# Mutating a minibinder against 1-deoxy-D-xylulose-5-phosphate synthase

The target is 1-deoxy-D-xylulose-5-phosphate synthase from Eubacteriales, possibly a single domain of the enzyme.

Target sequence: MRQGSDVAVFTCGLMVSECLEAAKLLESDGIHASIINVHTIKPIDAQCVTKYAKQCGAVVTVEEHSVIGGLGDAVADVLMGKVSCKFQKLGVNDQFGQSGKAEDVLREYGLTADQIAANIKAAL

Starting binder sequence: SAYVIKIKDEDSLIAVLAEFLREFKDSDGNAEYFIVRAYRLIRRFLPGKDDESIKEIIDKVYERVQ

Folding the sequences together gives this model.
């Protein structure tokens, strides 16, 4: 059960590092998160998405760019009507400016490692 | 393609960080941002490393990308 665990977290780009930290934090709570690095969103690896969604029963996507038309939508398209699982997208809303320190911006959108861990824990 | 990231020792962490660095260079990313993130990950996954050891690990990451 350690691998293919309580939640599959699909992420890409710079958010991979935050998600790895979040996974480490979740271990303290006895929650095992598989962090899946997605290199290609178009086309997304549908077999990988389906496999881990079924194994874990819960899917979270994390992206630092707009959630519209991004990683979360691509994952949702694979799963909709095909896999029954919990699903949550975490990402940045296009409505907000991107000024300020990177950590402060991530915190505003709920994307720091501790915030990601808390959101995953709440979704389980 | 997509794959599960596994970190179980210093060598696997260096490999993961090298992949991040390659992606940063391809996107003309901010080197200071990479270094700050690398420091945080190394401290989290390799507790007990002092600052000099962490800097050496980051140097190894840069060497692997070259």
């Amino acid at each position: 059960m350690r691998q293919g665990s309580d939640v599959a977290v699909f992420t890409c780009g710079l958010m991979v590092s935050e998600c790895l930290e979040a996974a480490k934090l979740l271990e303290s709570d006895g929650i095992h998160a598989s962090i899946i690095n997605v290199h290609t969103i178009k086309p997304i690896d549908a077999q990988c998405v389906t496999k881990y969604a079924k194994q874990c029963g819960a899917v979270v996507t994390v992206e630092e760019h707009s959630v519209i038309g991004g990683l979360g939508d691509a994952v949702a398209d694979v799963l909709m009507g095909k896999v029954s699982c919990k699903f949550q997208k975490l990402g940045v809303n296009d409505q907000f400016g991107q000024s300020g320190k990177a950590e402060d911006v991530l915190r505003e959108y709920g994307l720091t490692a501790d915030q990601i861990a808390a959101n995953i824990k709440a979704a389980l | 393609s997509a794959y599960v990231i596994k970190i179980k020792d210093e060598d696997s962490l260096i490999a993961v960080l090298a992949e991040f660095l390659r992606e940063f260079k391809d996107s003309d990313g901010n080197a200071e941002y990479f270094i700050v993130r690398a420091y945080r990950l190394i401290r989290r996954f390799l507790p007990g490393k002092d600052d000099e050891s962490i800097k050496e690990i980051i140097d190894k990451v840069y060497e692997r990308v070259q």

Nothing here is measured in a laboratory: the structures and the effect of each mutation are all computed predictions.

## Y33F

The first candidate, Y33F, is predicted to be tolerated. In the binder's second helix, Y33 rests against target A102, whereas phenylalanine lies against target L14 and K101. The tyrosine hydroxyl appears dispensable, and the starting design remains the baseline.

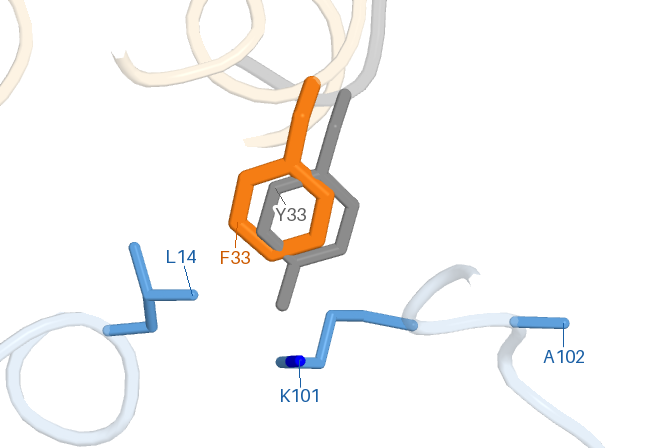
Y33F, with the old side chain in gray, the new one in orange and target residues L14, K101 and A102 in blue. Dashes in these pictures mark polar contacts in a single prediction; only those that persist from model to model count as bonds in the text.

## S1G

S1G, at the binder's N-terminus, is predicted to be neutral and is not kept. Serine and glycine make the same backbone-to-backbone hydrogen bond with target H39. That bond needs no side chain, which probably explains the indifference.

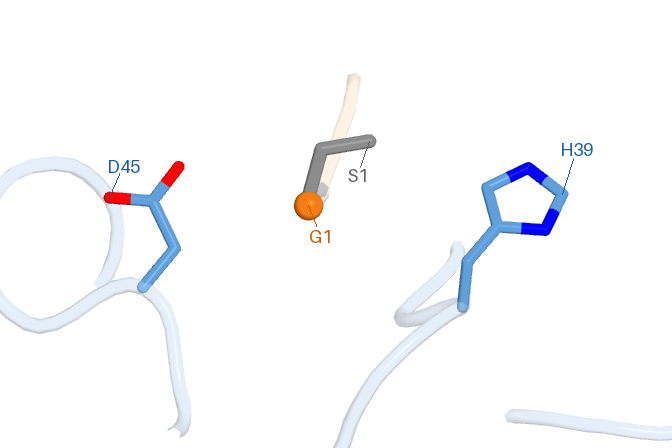
S1G with target H39 and D45.

## R37L

R37L brings a predicted loss. From the second helix, binder R37 hydrogen-bonds to target S17 and lies against target E18, forming a salt bridge with it. Leucine can supply neither polar interaction, a likely reason for the decline, though the candidate has no reliable modelled pose to confirm it.

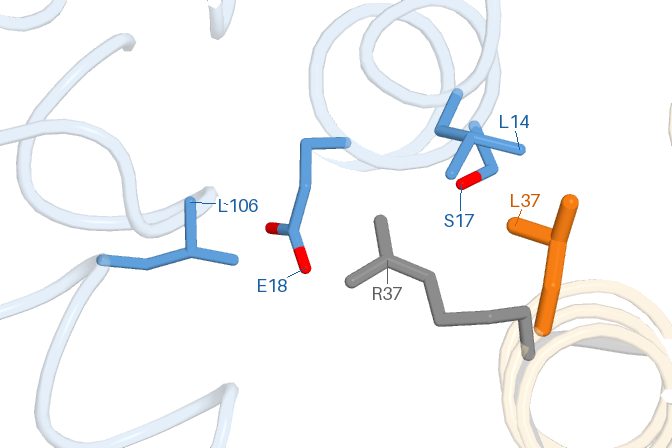
R37L laid onto the earlier design's pose, with target L14, S17, E18 and L106.

## L41I

L41I is predicted to be severely damaging. Binder L41, also in the second helix, nestles against target S17, L20 and E21; with isoleucine, the binder cannot be placed with confidence. The two side chains are isomers, but isoleucine branches closer to the backbone, so this site may demand a particular shape.

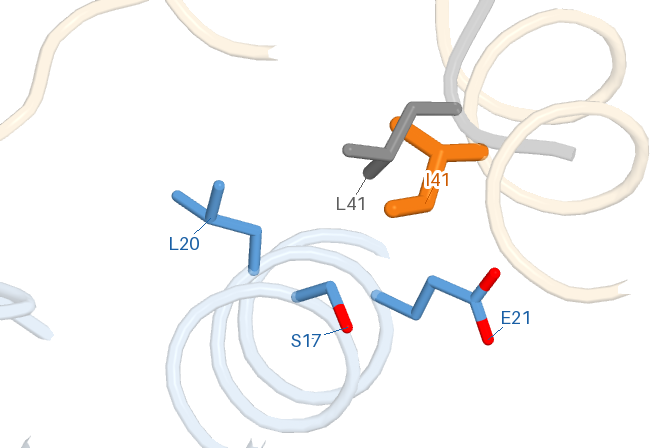
L41I with target S17, L20 and E21.

## E19R

Reversing a charge in the binder's first helix with E19R is predicted to be tolerated. Both side chains only graze target H39, and binder Y3 loses its packing against that histidine at no evident cost. Position 19 seems too peripheral for its charge to matter much, and the baseline is unchanged.

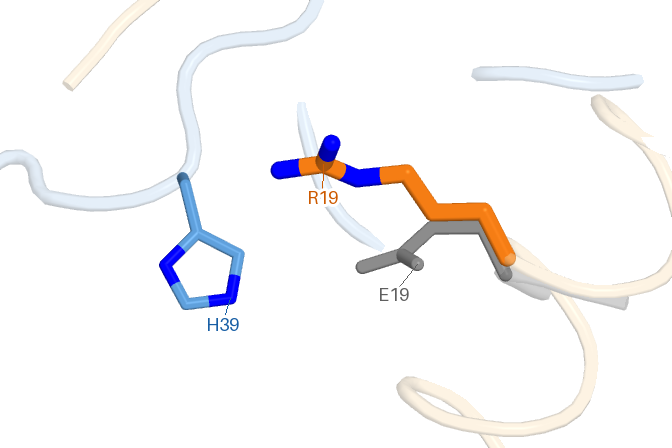
E19R with target H39.

## F20Y

F20Y yields a predicted gain and becomes the baseline. In the first helix, binder F20 packs against target V16, S17 and L20. Tyrosine instead lies against target L14 and S17, hydrogen-bonding to the backbone of L14 and to S17. The added hydroxyl plausibly anchors the ring to polar groups that phenylalanine cannot use, outweighing the lost packing of binder R40 against target E21.

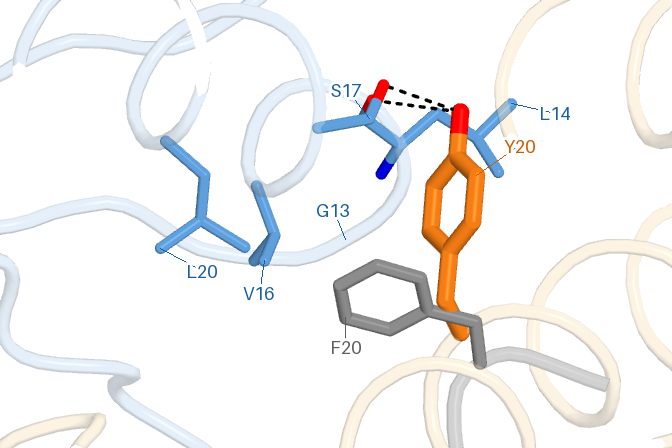
F20Y with target G13, L14, V16, S17 and L20.

## L41M

With L41M, the predicted loss is large. Leucine's fit against target S17, L20 and E21 gives way to an uncertain pose. Methionine is also hydrophobic, but it is longer, unbranched and more flexible, which suggests that hydrophobicity alone is not enough here.

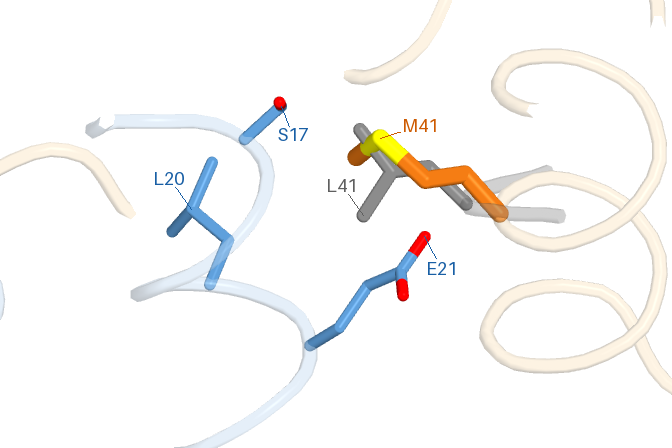
L41M with target S17, L20 and E21.

## R37M

R37M is predicted to be damaging. In the current baseline, binder R37 packs against target E18 and forms salt bridges with both E18 and E21. Methionine merely rests against target S17, and a new backbone hydrogen bond from binder S1 to target T40 does not compensate. As with leucine, the missing positive charge is the likely cause.

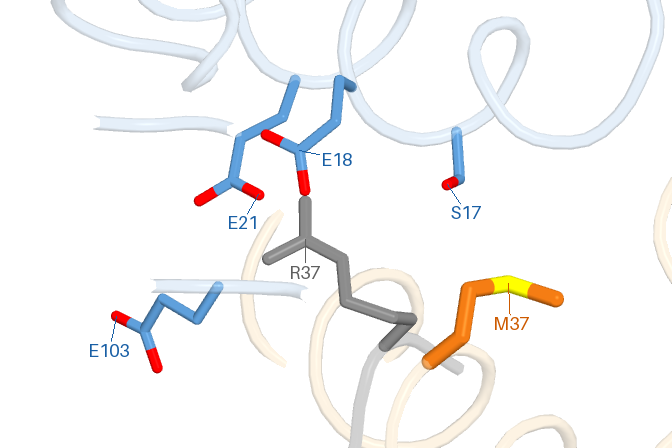
R37M with target S17, E18, E21 and E103.

## R37Y

A large predicted loss follows from R37Y. Tyrosine cannot reproduce arginine's salt bridges to target E18 and E21, and no dependable pose emerges. Its rigid ring may also be hard to accommodate, which could explain why it fares worse than leucine or methionine.

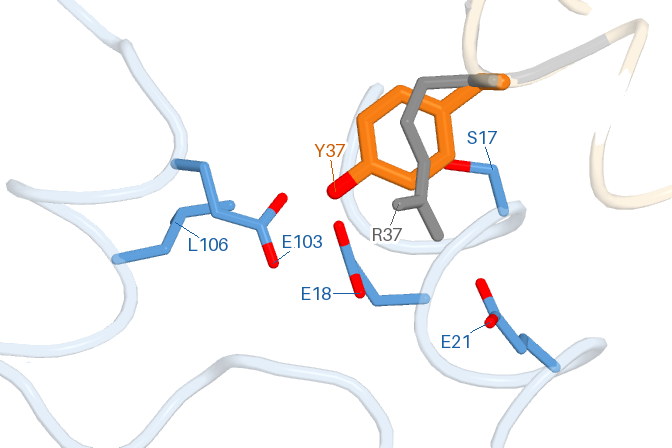
R37Y laid onto the earlier design's pose, with target S17, E18, E21, E103 and L106.

## R40W

R40W is predicted to be highly damaging. Binder R40, about one helical turn beyond position 37, forms a salt bridge with target E103 in the baseline. Tryptophan leaves the binder's placement uncertain. It removes charge and adds bulk beside an acidic surface, and either change could be responsible.

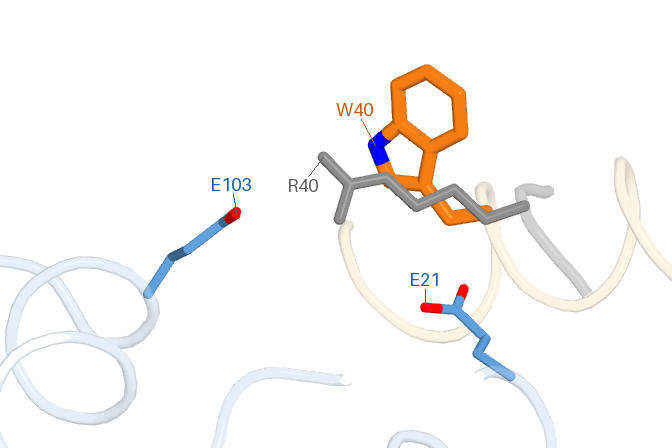
R40W with target E21 and E103.

## R37K

R37K is predicted to be advantageous and joins F20Y in the baseline. Lysine preserves the salt bridges to target E18 and E21 while packing against target S17 in place of E18. Set beside the uncharged replacements, this points to positive charge as the main requirement. Lysine's slimmer tip may simply fit better than arginine's broad guanidinium group.

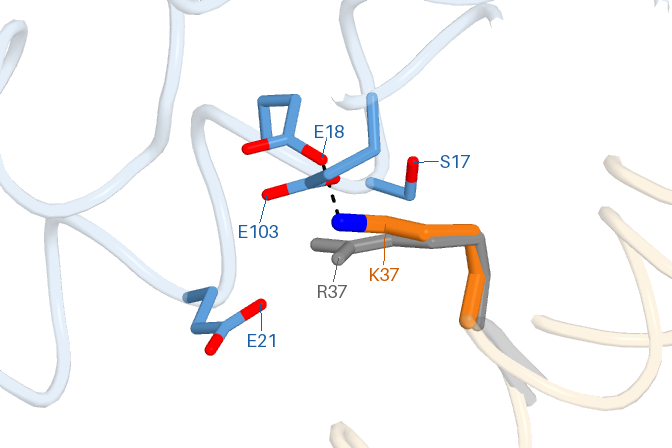
R37K with target S17, E18, E21 and E103.

## R44H

For R44H, the prediction is a large loss. Farther along the second helix, binder R44 lies across target E21, K24 and L25 and forms a salt bridge with E21. Histidine keeps the packing but offers E21 only a hydrogen bond, and binder Y20 loses its bond to the target L14 backbone. A short, mostly neutral side chain seems a poor substitute for a long, charged one.

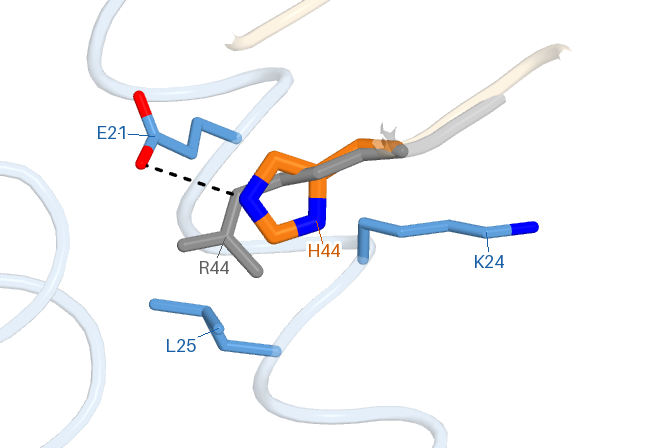
R44H with target E21, K24 and L25.

## A2P

A2P, in the binder's N-terminal strand, is predicted to be damaging. Alanine sits against target V38 and C48, and proline touches these as well as target D45. However, binder S1 loses its backbone hydrogen bond with target H39, and binder Y20 loses its packing against target V16. Proline's constrained backbone may disturb the strand pairing enough to outweigh the added contact.

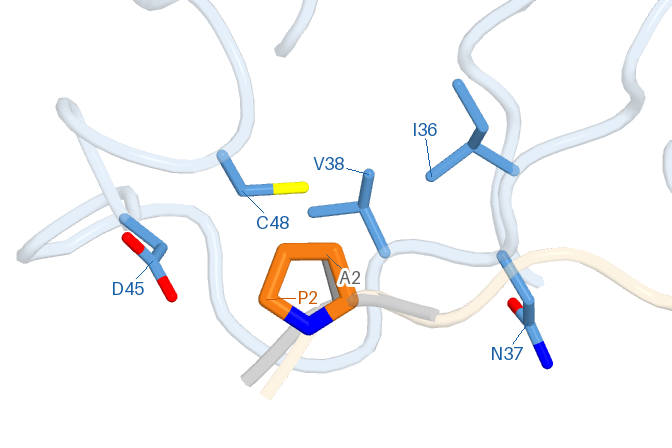
A2P with target I36, N37, V38, D45 and C48.

## L41Y

L41Y produces a large predicted loss, with no trustworthy pose. Tyrosine is probably too bulky for the space that leucine fills against target S17, L20 and E21. Together with isoleucine and methionine, it suggests a site closely matched to leucine's shape.

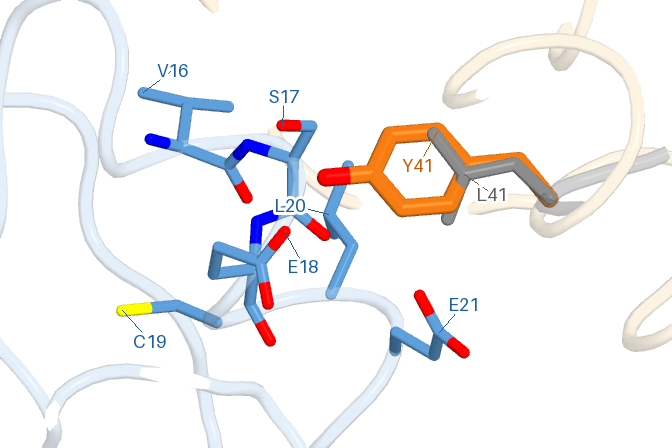
L41Y laid onto the earlier design's pose, with target V16, S17, E18, C19, L20 and E21.

## Y33R

Y33R gives a predicted gain and is carried forward with F20Y and R37K. Where tyrosine rests on target A102, arginine only brushes K101 and A102, so its own contacts do not explain the result. Elsewhere, binder R40 gains a salt bridge to target E18, binder K37 loses its contacts with target S17 and E21, and binder Y20 no longer packs against target V16. Extra positive charge near the target's glutamates may help, but this is uncertain.

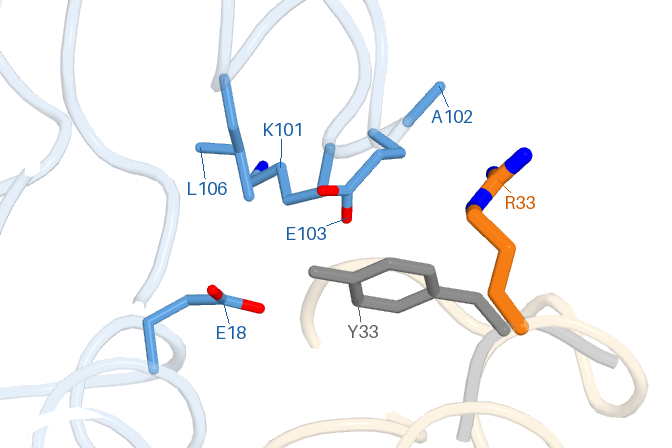
Y33R with target E18, K101, A102, E103 and L106.

## F45Y

F45Y is predicted to be tolerated, and the baseline stays as it is. Either ring at this second-helix position packs against target L20 and K24, and tyrosine adds a hydrogen bond to the L20 backbone. The bond may only repay the cost of taking the hydroxyl out of water.

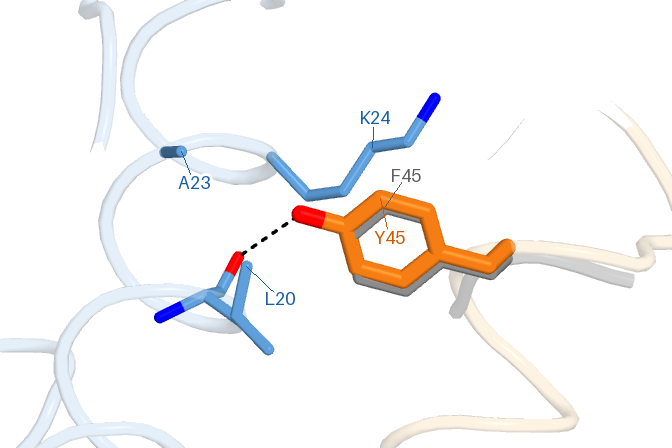
F45Y with target L20, A23 and K24.

## E23A

E23A is predicted to be strongly damaging. In the first helix, binder E23 lies against target G13, while alanine makes no lasting contact with the target. Binder R33 gains a salt bridge to target E64 without rescuing the candidate. A long side chain may be needed to reach the glycine, though so modest a contact hardly explains the size of the effect.

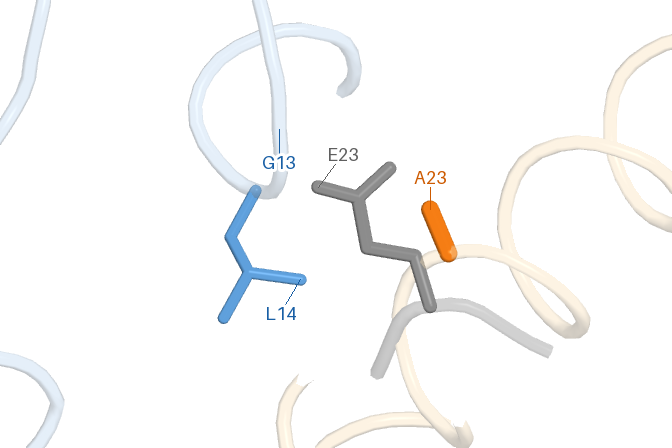
E23A with target G13 and L14.

## Y3E

Y3E leads to a large predicted loss. In the N-terminal strand, binder Y3 pairs with the backbone of target N37, makes a further hydrogen bond to that residue and packs against target N37 and H39. Glutamate keeps the backbone pairing but trades the rest for a hydrogen bond to H39. Binder E23 also loses contact with target G13, while binder R33 gains a hydrogen bond to the target K101 backbone. The ring's broad surface seems to matter more than these new bonds.

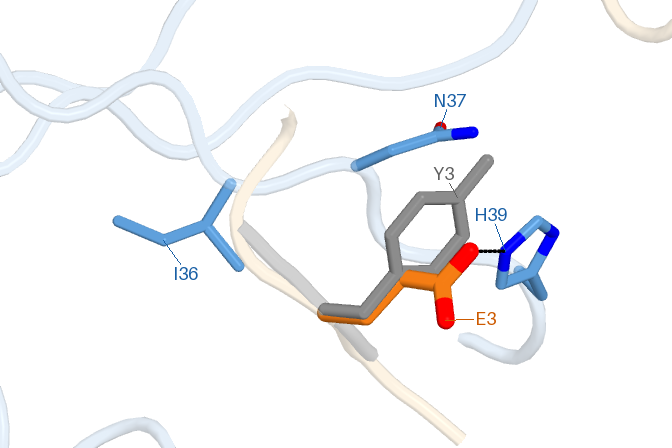
Y3E with target I36, N37 and H39.

## Y20H

Y20H is predicted to be damaging and is not kept. Histidine still packs against target L14 and S17 and hydrogen-bonds to S17, while binder R33 settles against target A102. Missing is tyrosine's hydrogen bond to the target L14 backbone, probably beyond the shorter side chain's reach. Phenylalanine lacks that bond too, supporting it as the source of tyrosine's advantage.

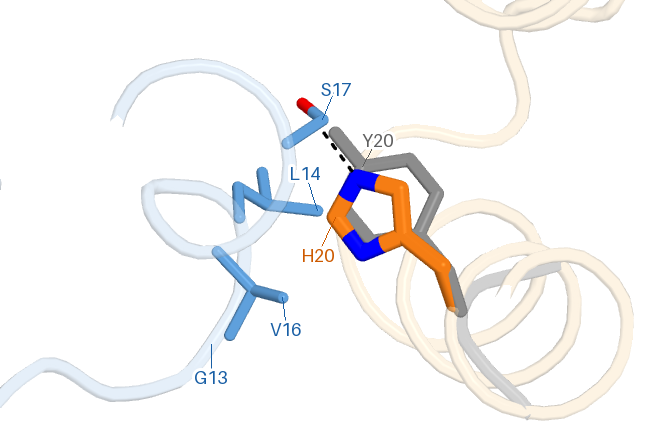
Y20H with target G13, L14, V16 and S17.

## The final design

The best design carries F20Y + Y33R + R37K. It shows a large predicted gain over the start, and its interface is modelled with confidence.

Final binder sequence: SAYVIKIKDEDSLIAVLAEYLREFKDSDGNAERFIVKAYRLIRRFLPGKDDESIKEIIDKVYERVQ

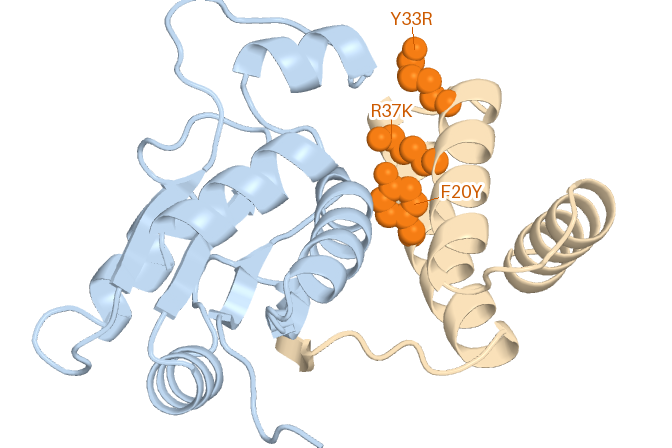
The final complex, with the target in pale blue, the binder in pale orange and the side chains that differ from the start as orange spheres.

## What this target wants from a binder

The predictions favor an N-terminal segment that pairs with the target's backbone, through binder S1, Y3 and I5 opposite target H39, N37 and I35. Tyrosine is preferred to glutamate at binder position 3, and alanine to proline at position 2.

In the binder's first helix, they favor tyrosine at position 20, where it can both pack against target L14 and S17 and reach the L14 backbone. Glutamate is best retained at position 23, beside target G13.

In the second helix, they favor leucine at position 41, against target S17, L20 and E21, surrounded by long, positively charged side chains. Binder K37, R40 and R44 together engage target E18, E21 and E103, and arginine at position 33 helps for less clear reasons. Either phenylalanine or tyrosine serves at position 45, and the substitutions tried at positions 1 and 19 make little difference.

The changes to avoid, by these predictions, are removing the charge at binder position 37, 40 or 44, reshaping L41, trimming E23 and giving up the tyrosine at position 3 or 20. A new hydrogen bond or extra contact is not enough by itself to predict a better design.